# A nanobody against SH3 domain-binding glutamic acid-rich-like protein

The target is SH3 domain-binding glutamic acid-rich-like protein, from Tetrapoda.

Target sequence: MSTIRVYYTSVTGSREVKQRQSEVIKILDVNRMKYELIDVSVSENLLQEMREKAGNPTAIPPQIFNGEDYCGDSKMLYEATENEEVWKFLKMASIEKPAREEIAA

Starting nanobody, numbered sequentially along the chain: EVQLVESGGGLVQPGGSLRLSCAASGFDFSKKLMSWVRQAPGKGLEWVATITGKGRLIDYVDSVKGRFTISRDNAKKSLYLQMNSLRAEDTAVYYCAKTEYFYGGDLYRGQGTLVTVSS

Predicted complex (target, then binder):
């Protein structure tokens, strides 16, 4: 099983970036995924690496990978969560999940 | 026009329970993040809980985990907060909110409903 990696930044003035990073971590934690965090603020090389691997020269953290495979950004992971497709988003060999019903009051 | 109307607040003793309701209109409720936020007297807004449109992700501020339960009924366009084991520190105006991010951001909120926890 390849390693899930999340490129993030510990140094940002962007409220959006902070919030999106927290969302990603929460989703991975709820799904009991093991992951590594890669802090792009520690080296300009890491930010450049993230952008090259994502195929997007203007990409911003957070960006999610499984090994060398680019999975997507926080918005894509959020949509995958809502559609019960997190395992597909992470490009993992799937463990079949039972269908979910909408949670009601 | 987006409208959010909270109800169910009141005076309750410590250890008691209340159920807050929020009626939503003017937007596609089932597709939006919904949150409860609160404002204690003289304090800023505090995020309490969020639920995703389909309810697949839920989280709470640490101080209410295990005591509060957020839920939604998309058919009734309603958001709920079940509050158990209430404490004096939970005293606040509670707002139903449509939030930009799961943990807050810019928000649209109603006028709120007051919850007072006092002996």
């Amino acid at each position: 099983m390849s390693t899930i990696r999340v490129y993030y930044t510990s140094v940002t003035g962007s409220r959006e970036v902070k919030q999106r990073q927290s969302e990603v971590i929460k989703i991975l934690d709820v799904n009991r995924m093991k992951y590594e965090l890669i802090d792009v603020s520690v080296s300009e090389n890491l930010l450049q690496e993230m952008r090259e691997k994502a195929g997007n020269p203007t990409a911003i953290p957070p960006q999610i990978f499984n090994g060398e495979d680019y999975c997507g950004d926080s918005k894509m992971l959020y949509e995958a969560t809502e559609n019960e497709e997190v395992w597909k988003f992470l490009k993992m060999a799937s463990i079949e999940k039972p269908a979910r019903e909408e949670i009601a009051a | 026009e987006v409208q959010l109307v909270e109800s169910g607040g009141g005076l309750v003793q410590p250890g008691g329970s209340l159920r807050l309701s929020c009626a939503a209109s003017g937007f596609d409720f089932s597709k939006k993040l919904m949150s409860w936020v609160r404002q204690a007297p003289g304090k800023g807004l505090e995020w309490v809980a969020t639920i995703t449109g389909k309810g697949r992700l839920i989280d709470y501020v640490d101080s209410v985990k295990g005591r509060f339960t957020i839920s939604r009924d998309n058919a009734k366009k309603s958001l709920y907060l079940q509050m158990n084991s209430l404490r004096a520190e939970d005293t606040a105006v509670y707002y139903c909110a449509k939030t930009e991010y799961f943990y807050g951001g810019d928000l649209y909120r109603g006028q709120g409903t007051l919850v007072t926890v006092s002996s």

All structures and changes in binding described here are computed predictions, not measurements.

## CDR2 and the CDR3 tyrosine at position 103

Problem: The parent sequence, meaning the best design so far, is at first the starting nanobody. What does the CDR2 mutation R56Y do to it?

Solution: R56Y is predicted to be very damaging. Binder R56 lies against target T81, E82 and E84 and forms a salt bridge with E84. With tyrosine there, the nanobody cannot be placed reliably on the target. A neutral, rigid ring is probably a poor substitute for a flexible, positive side chain on this acidic patch.

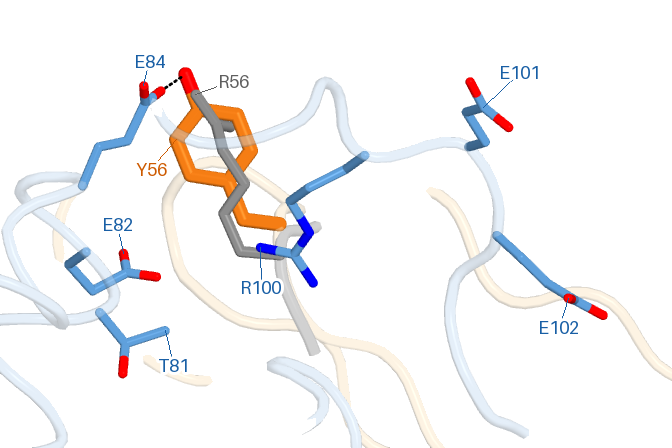
R56Y near target T81, E82 and E84, with the old side chain in gray, the new one in orange and target residues in blue. The close-ups each come from a single predicted structure, whose polar contacts are dashed; the discussion ignores those that don't recur across predictions.

Problem: How does the neighboring mutation L57V fare?

Solution: Computed binding goes down. Binder L57 rests on the hydrophobic target residues I27 and V30, whereas valine only grazes V30 and T81. Being one carbon shorter, it seems unable to reach I27, so leucine stays.

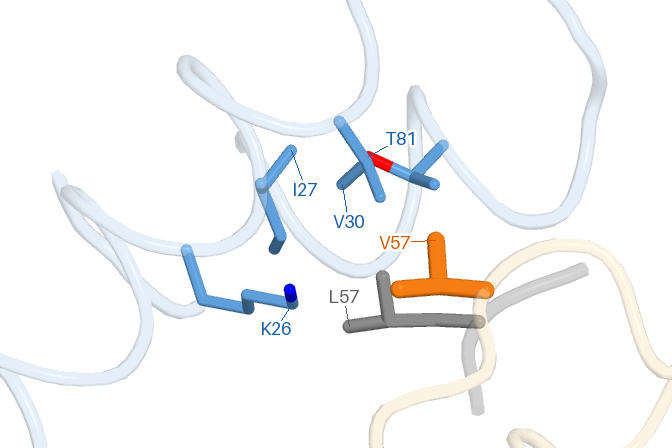
L57V with target K26, I27, V30 and T81.

Problem: What happens when G55W puts a large ring into CDR2?

Solution: The variant is expected to reduce affinity sharply. Binder G55 makes only a glancing contact with target E82, yet its replacement leaves no trustworthy model of the complex. The loop may need a backbone shape that glycine adopts easily, or it may lack room for tryptophan.

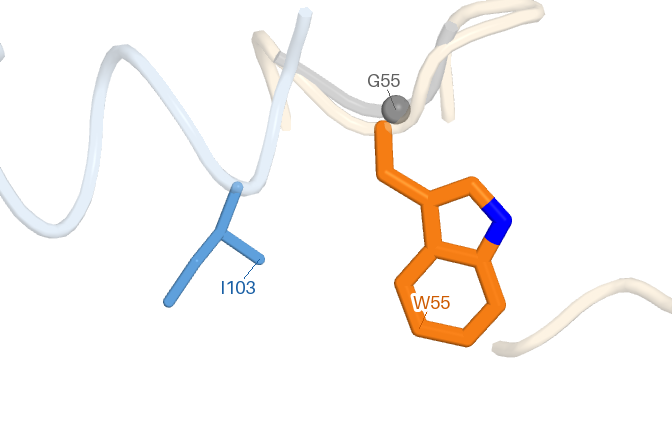
G55W with target I103.

Problem: In CDR3, what comes of exchanging one aromatic residue for another with Y103W?

Solution: The exchange is computed to be highly unfavorable. Binder Y103 sits against S22 and K26 on a target helix, and the tryptophan variant has no dependable binding position. The larger ring may not fit that surface. The parent sequence is still the starting nanobody.

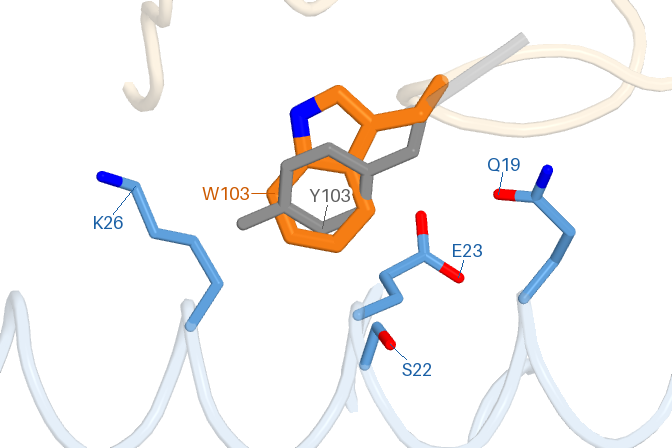
Y103W with target Q19, S22, E23 and K26.

## CDR2 around target E82

Problem: What is the effect of removing a methyl group with T52S?

Solution: T52S is predicted to be helpful, and it enters the parent sequence. Binder T52 touches target Y78 and E82 and hydrogen-bonds to E82. Serine keeps that bond and the Y78 contact but no longer presses against E82. The hydroxyl appears to be the useful part, while the methyl may crowd the site.

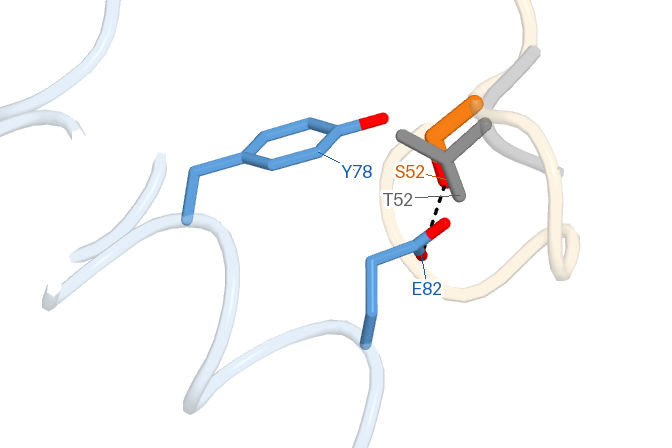
T52S with target Y78 and E82.

Problem: How does a small polar side chain do at position 56, in R56T?

Solution: It is predicted to be harmful. In the parent sequence, R56 covers target T81, E82 and E84, hydrogen-bonds to the E82 backbone and pairs with the charge of E84. Threonine offers only a hydrogen bond to E82. As with tyrosine, the loss of arginine's charge and flexible reach is the likely cost.

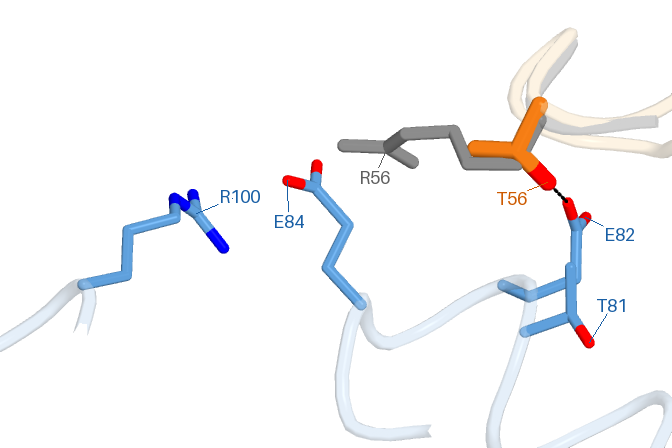
R56T with target T81, E82, E84 and R100.

Problem: What follows when G53V adds a branched side chain to the loop?

Solution: G53V is expected to reduce affinity. The backbone at binder position 53 still hydrogen-bonds to target E82, and binder L57 even gains a contact with target Y78. The contacts therefore do not explain the result, although strain in the loop is a possibility.

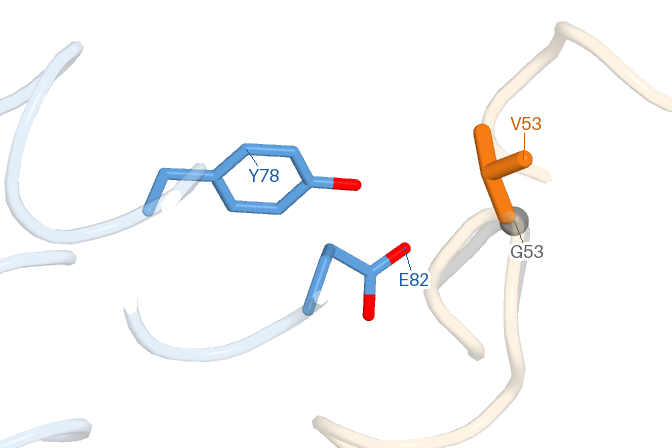
G53V with target Y78 and E82.

Problem: What does S52K, which places a positive charge near target E82, do?

Solution: Computed binding falls steeply, so serine stays. Binder S52 fits against target Y78 while hydrogen-bonding to E82, but with lysine no convincing complex emerges. Together with the threonine comparison, this suggests a tight site where small size matters more than complementary charge.

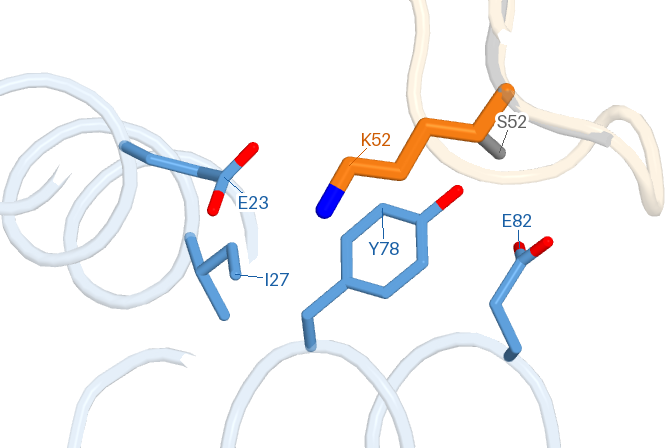
S52K laid onto the earlier design's pose, with target E23, I27, Y78 and E82.

## The loops facing the target's helices

Problem: In CDR1, what changes when L33I moves the side chain's branch point?

Solution: L33I is computed to be favorable and is carried forward. Both residues lean on target Y78, and the contact changes appear in CDR3. Binder Y103 gains a backbone hydrogen bond to target Q19 and a contact with E23, while binder Y101 loses its packing against Q19. Isoleucine may subtly alter how the nanobody is seated.

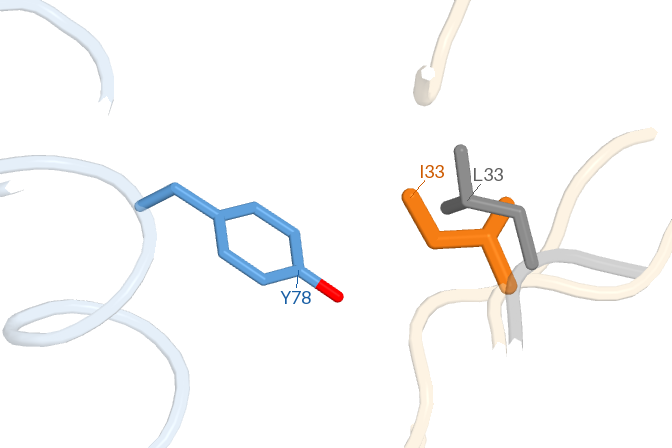
L33I with target Y78.

Problem: How does G53A+Y103R compare with the updated parent sequence?

Solution: The pair is predicted to be harmful and is not kept. Binder A53 preserves the backbone hydrogen bonds that glycine now makes to target Y78 and E82. Binder R103 still touches target S22 and E23 and adds a hydrogen bond to S22, but it loses the backbone bond to Q19 and the packing against K26. It also brings a positive charge close to that lysine. Repulsion is plausible, though neither mutation is tested alone.

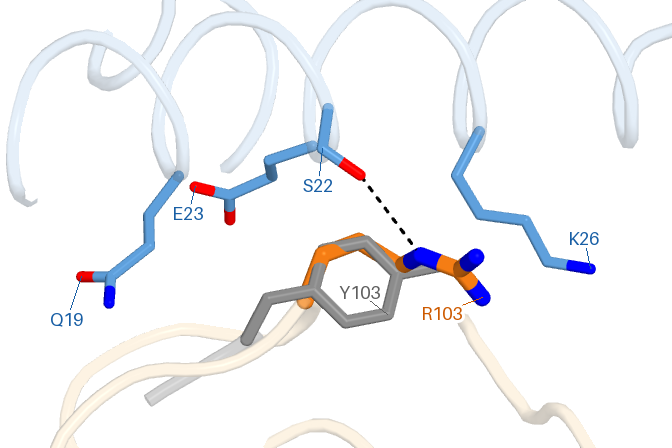
Y103R with target Q19, S22, E23 and K26.

Problem: What results from trading a charge for a short amide with K54N?

Solution: Computed binding drops. Binder K54 lies against target E82, bonds to it through its own backbone and hydrogen-bonds to N83. Asparagine keeps the E82 contacts but bonds to the backbone of target T81 and E82 in place of N83.

Elsewhere, binder L57 gains a contact with target V30 and binder I58 a backbone bond to target K26, while binder R56 stops packing against T81 and E82. The losses at N83 and around R56 seem to outweigh the gains.

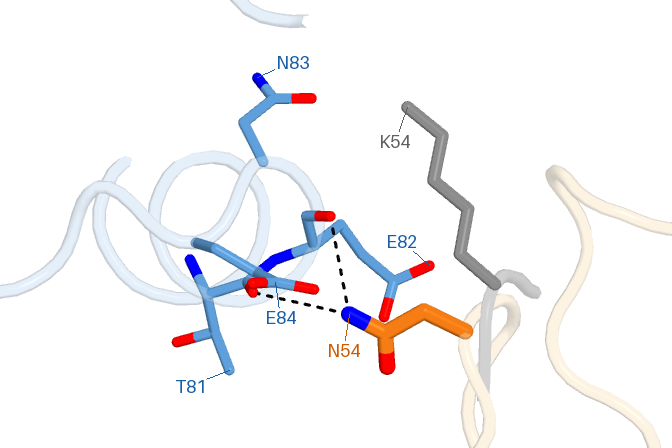
K54N with target T81, E82, N83 and E84.

Problem: What happens when adjacent CDR2 residues change together in R56N+L57I?

Solution: This variant is predicted to be severely damaging. In the parent sequence, R56 spans target T81, E82 and E84, and L57 meets target I27. The variant's placement is too uncertain to assign contacts. Losing the salt bridge to E84 would fit the other results at position 56, but the isoleucine may contribute too.

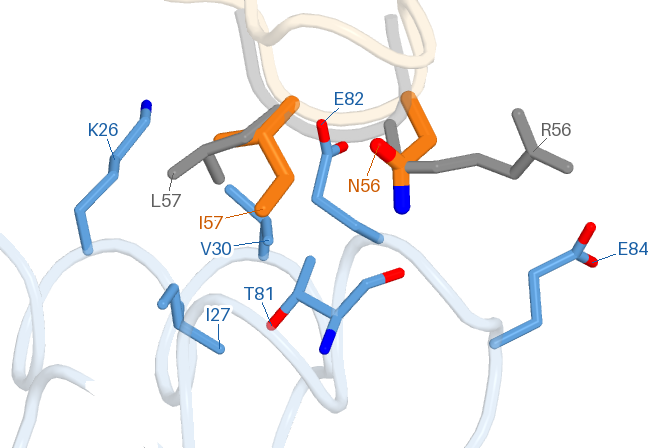
R56N+L57I laid onto the earlier design's pose, with target K26, I27, V30, T81, E82 and E84.

## CDR3 and its neighboring loops

Problem: What does an acidic side chain do in CDR3, with G105D?

Solution: G105D is expected to enhance affinity and joins the parent sequence. Binder G105 only brushes target Q19. Aspartate hydrogen-bonds to Q19 and forms a salt bridge with target R15, so the gain probably comes from giving these polar helix residues a complementary partner.

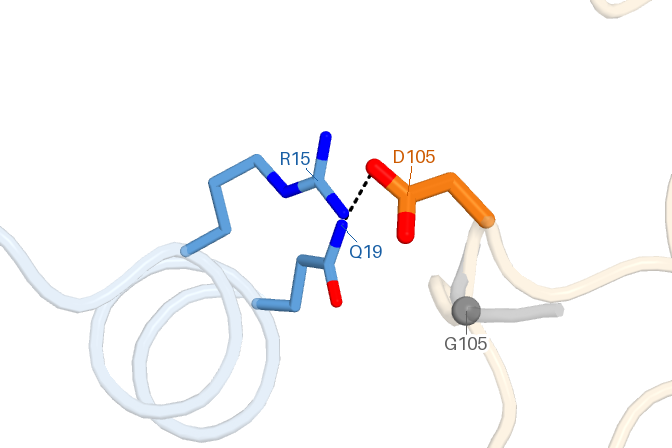
G105D with target R15 and Q19.

Problem: How does K54R+Y101G, which alters both CDR2 and CDR3, fare?

Solution: The combination is predicted to be advantageous, and both mutations are kept. Binder R54 retains lysine's contacts with target E82 and N83 and adds a hydrogen bond to the E82 backbone. Binder Y101, at this stage, lies against target E16 and Q19 and hydrogen-bonds to Q19, whereas glycine merely skims R20. The new bond may help, or CDR3 may settle better without the ring, but the two effects cannot be separated.

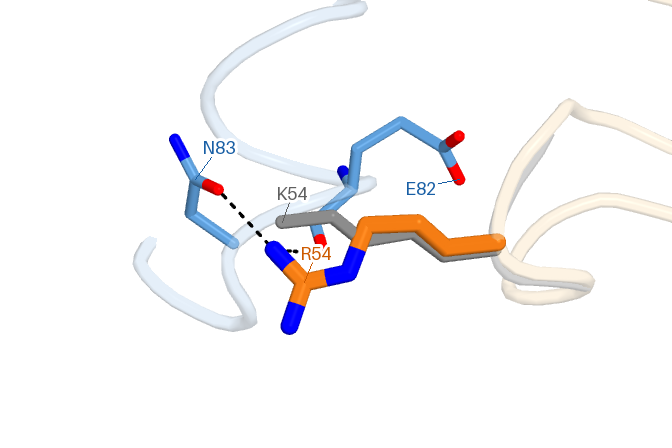
K54R with target E82 and N83.

Problem: In this altered background, what does restoring threonine with S52T do?

Solution: Computed binding goes down by a large margin. Either residue touches target Y78 and hydrogen-bonds to E82, so the differences lie elsewhere. Binder G53 loses its backbone bond to target Y78, and binder Y103 loses both its backbone bond and its packing with target Q19, although binder L57 gains a contact with target V30. The extra methyl may shift the nanobody enough to disturb both loops, in line with the earlier preference for serine.

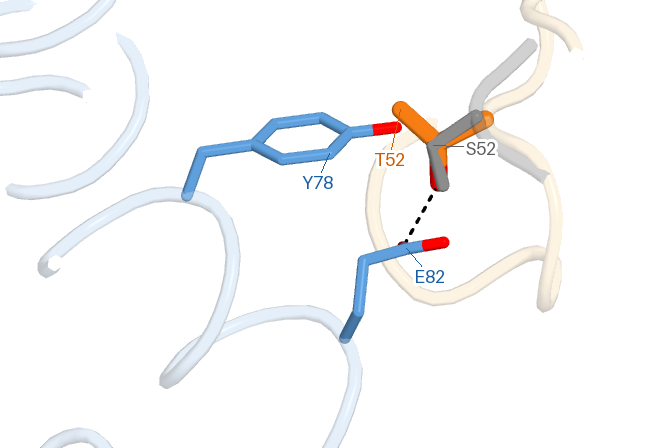
S52T with target Y78 and E82.

Problem: What is the effect of removing a negative charge from CDR1 with D28T?

Solution: D28T is predicted to be harmless but of no clear benefit, so the parent sequence keeps aspartate. Neither residue makes lasting contact with the target, which probably explains the indifference. Binder R54 loses its hydrogen bond to the backbone of target E82 without evident cost, a reason not to give that bond much weight.

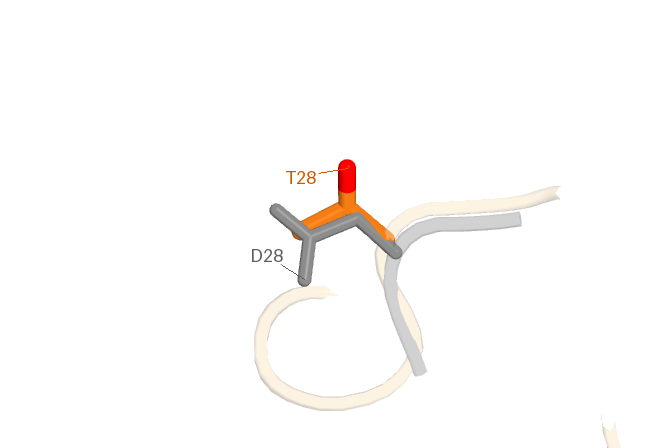
D28T, with no target residue close enough to be drawn.

## The interface as a whole

The best design overall carries L33I+T52S+K54R+Y101G+G105D. Its computed binding is far better than that of the starting nanobody, and its interface is predicted with confidence.

Final sequence: EVQLVESGGGLVQPGGSLRLSCAASGFDFSKKIMSWVRQAPGKGLEWVATISGRGRLIDYVDSVKGRFTISRDNAKKSLYLQMNSLRAEDTAVYYCAKTEGFYGDDLYRGQGTLVTVSS

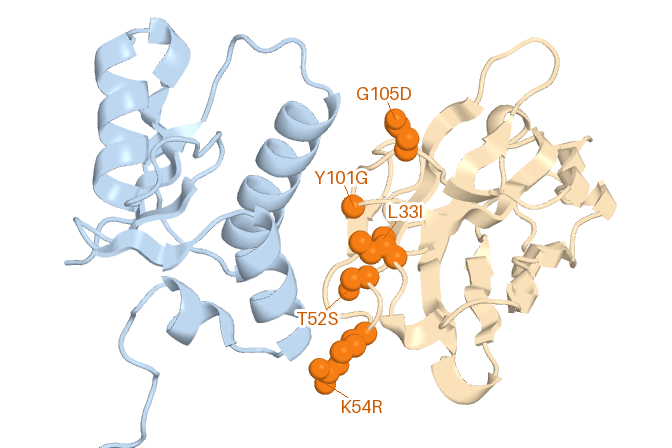
The whole final complex, with the target in pale blue, the binder in pale orange and the side chains that differ from the start as orange spheres.

The predictions favor a binder whose CDR2 fits closely around target Y78 and E82. That means a small hydroxyl side chain, serine, at binder position 52 and glycine at 53, whose backbone bonds to both target residues. Long, positive side chains are preferred at 54 and 56, where they reach target N83 and E84 respectively. Hydrophobic support comes from binder I33 on target Y78 and binder L57 on target I27.

Along the target helix that runs through R15 and K26, the favored design has tyrosine at binder position 103 and aspartate at 105, the latter paired with target R15. Binder F102 rests on target E23 and binder D59 forms a salt bridge with target K26, though no variant tests either. The ring at binder position 101 appears dispensable, at least alongside K54R.

The predictions argue against enlarging binder position 52, putting bulky residues in place of G53 or G55, shortening the side chains at 54 or 57, and giving up the arginine at 56. They also disfavor tryptophan at binder position 103 and, less certainly, a positive charge there beside target K26.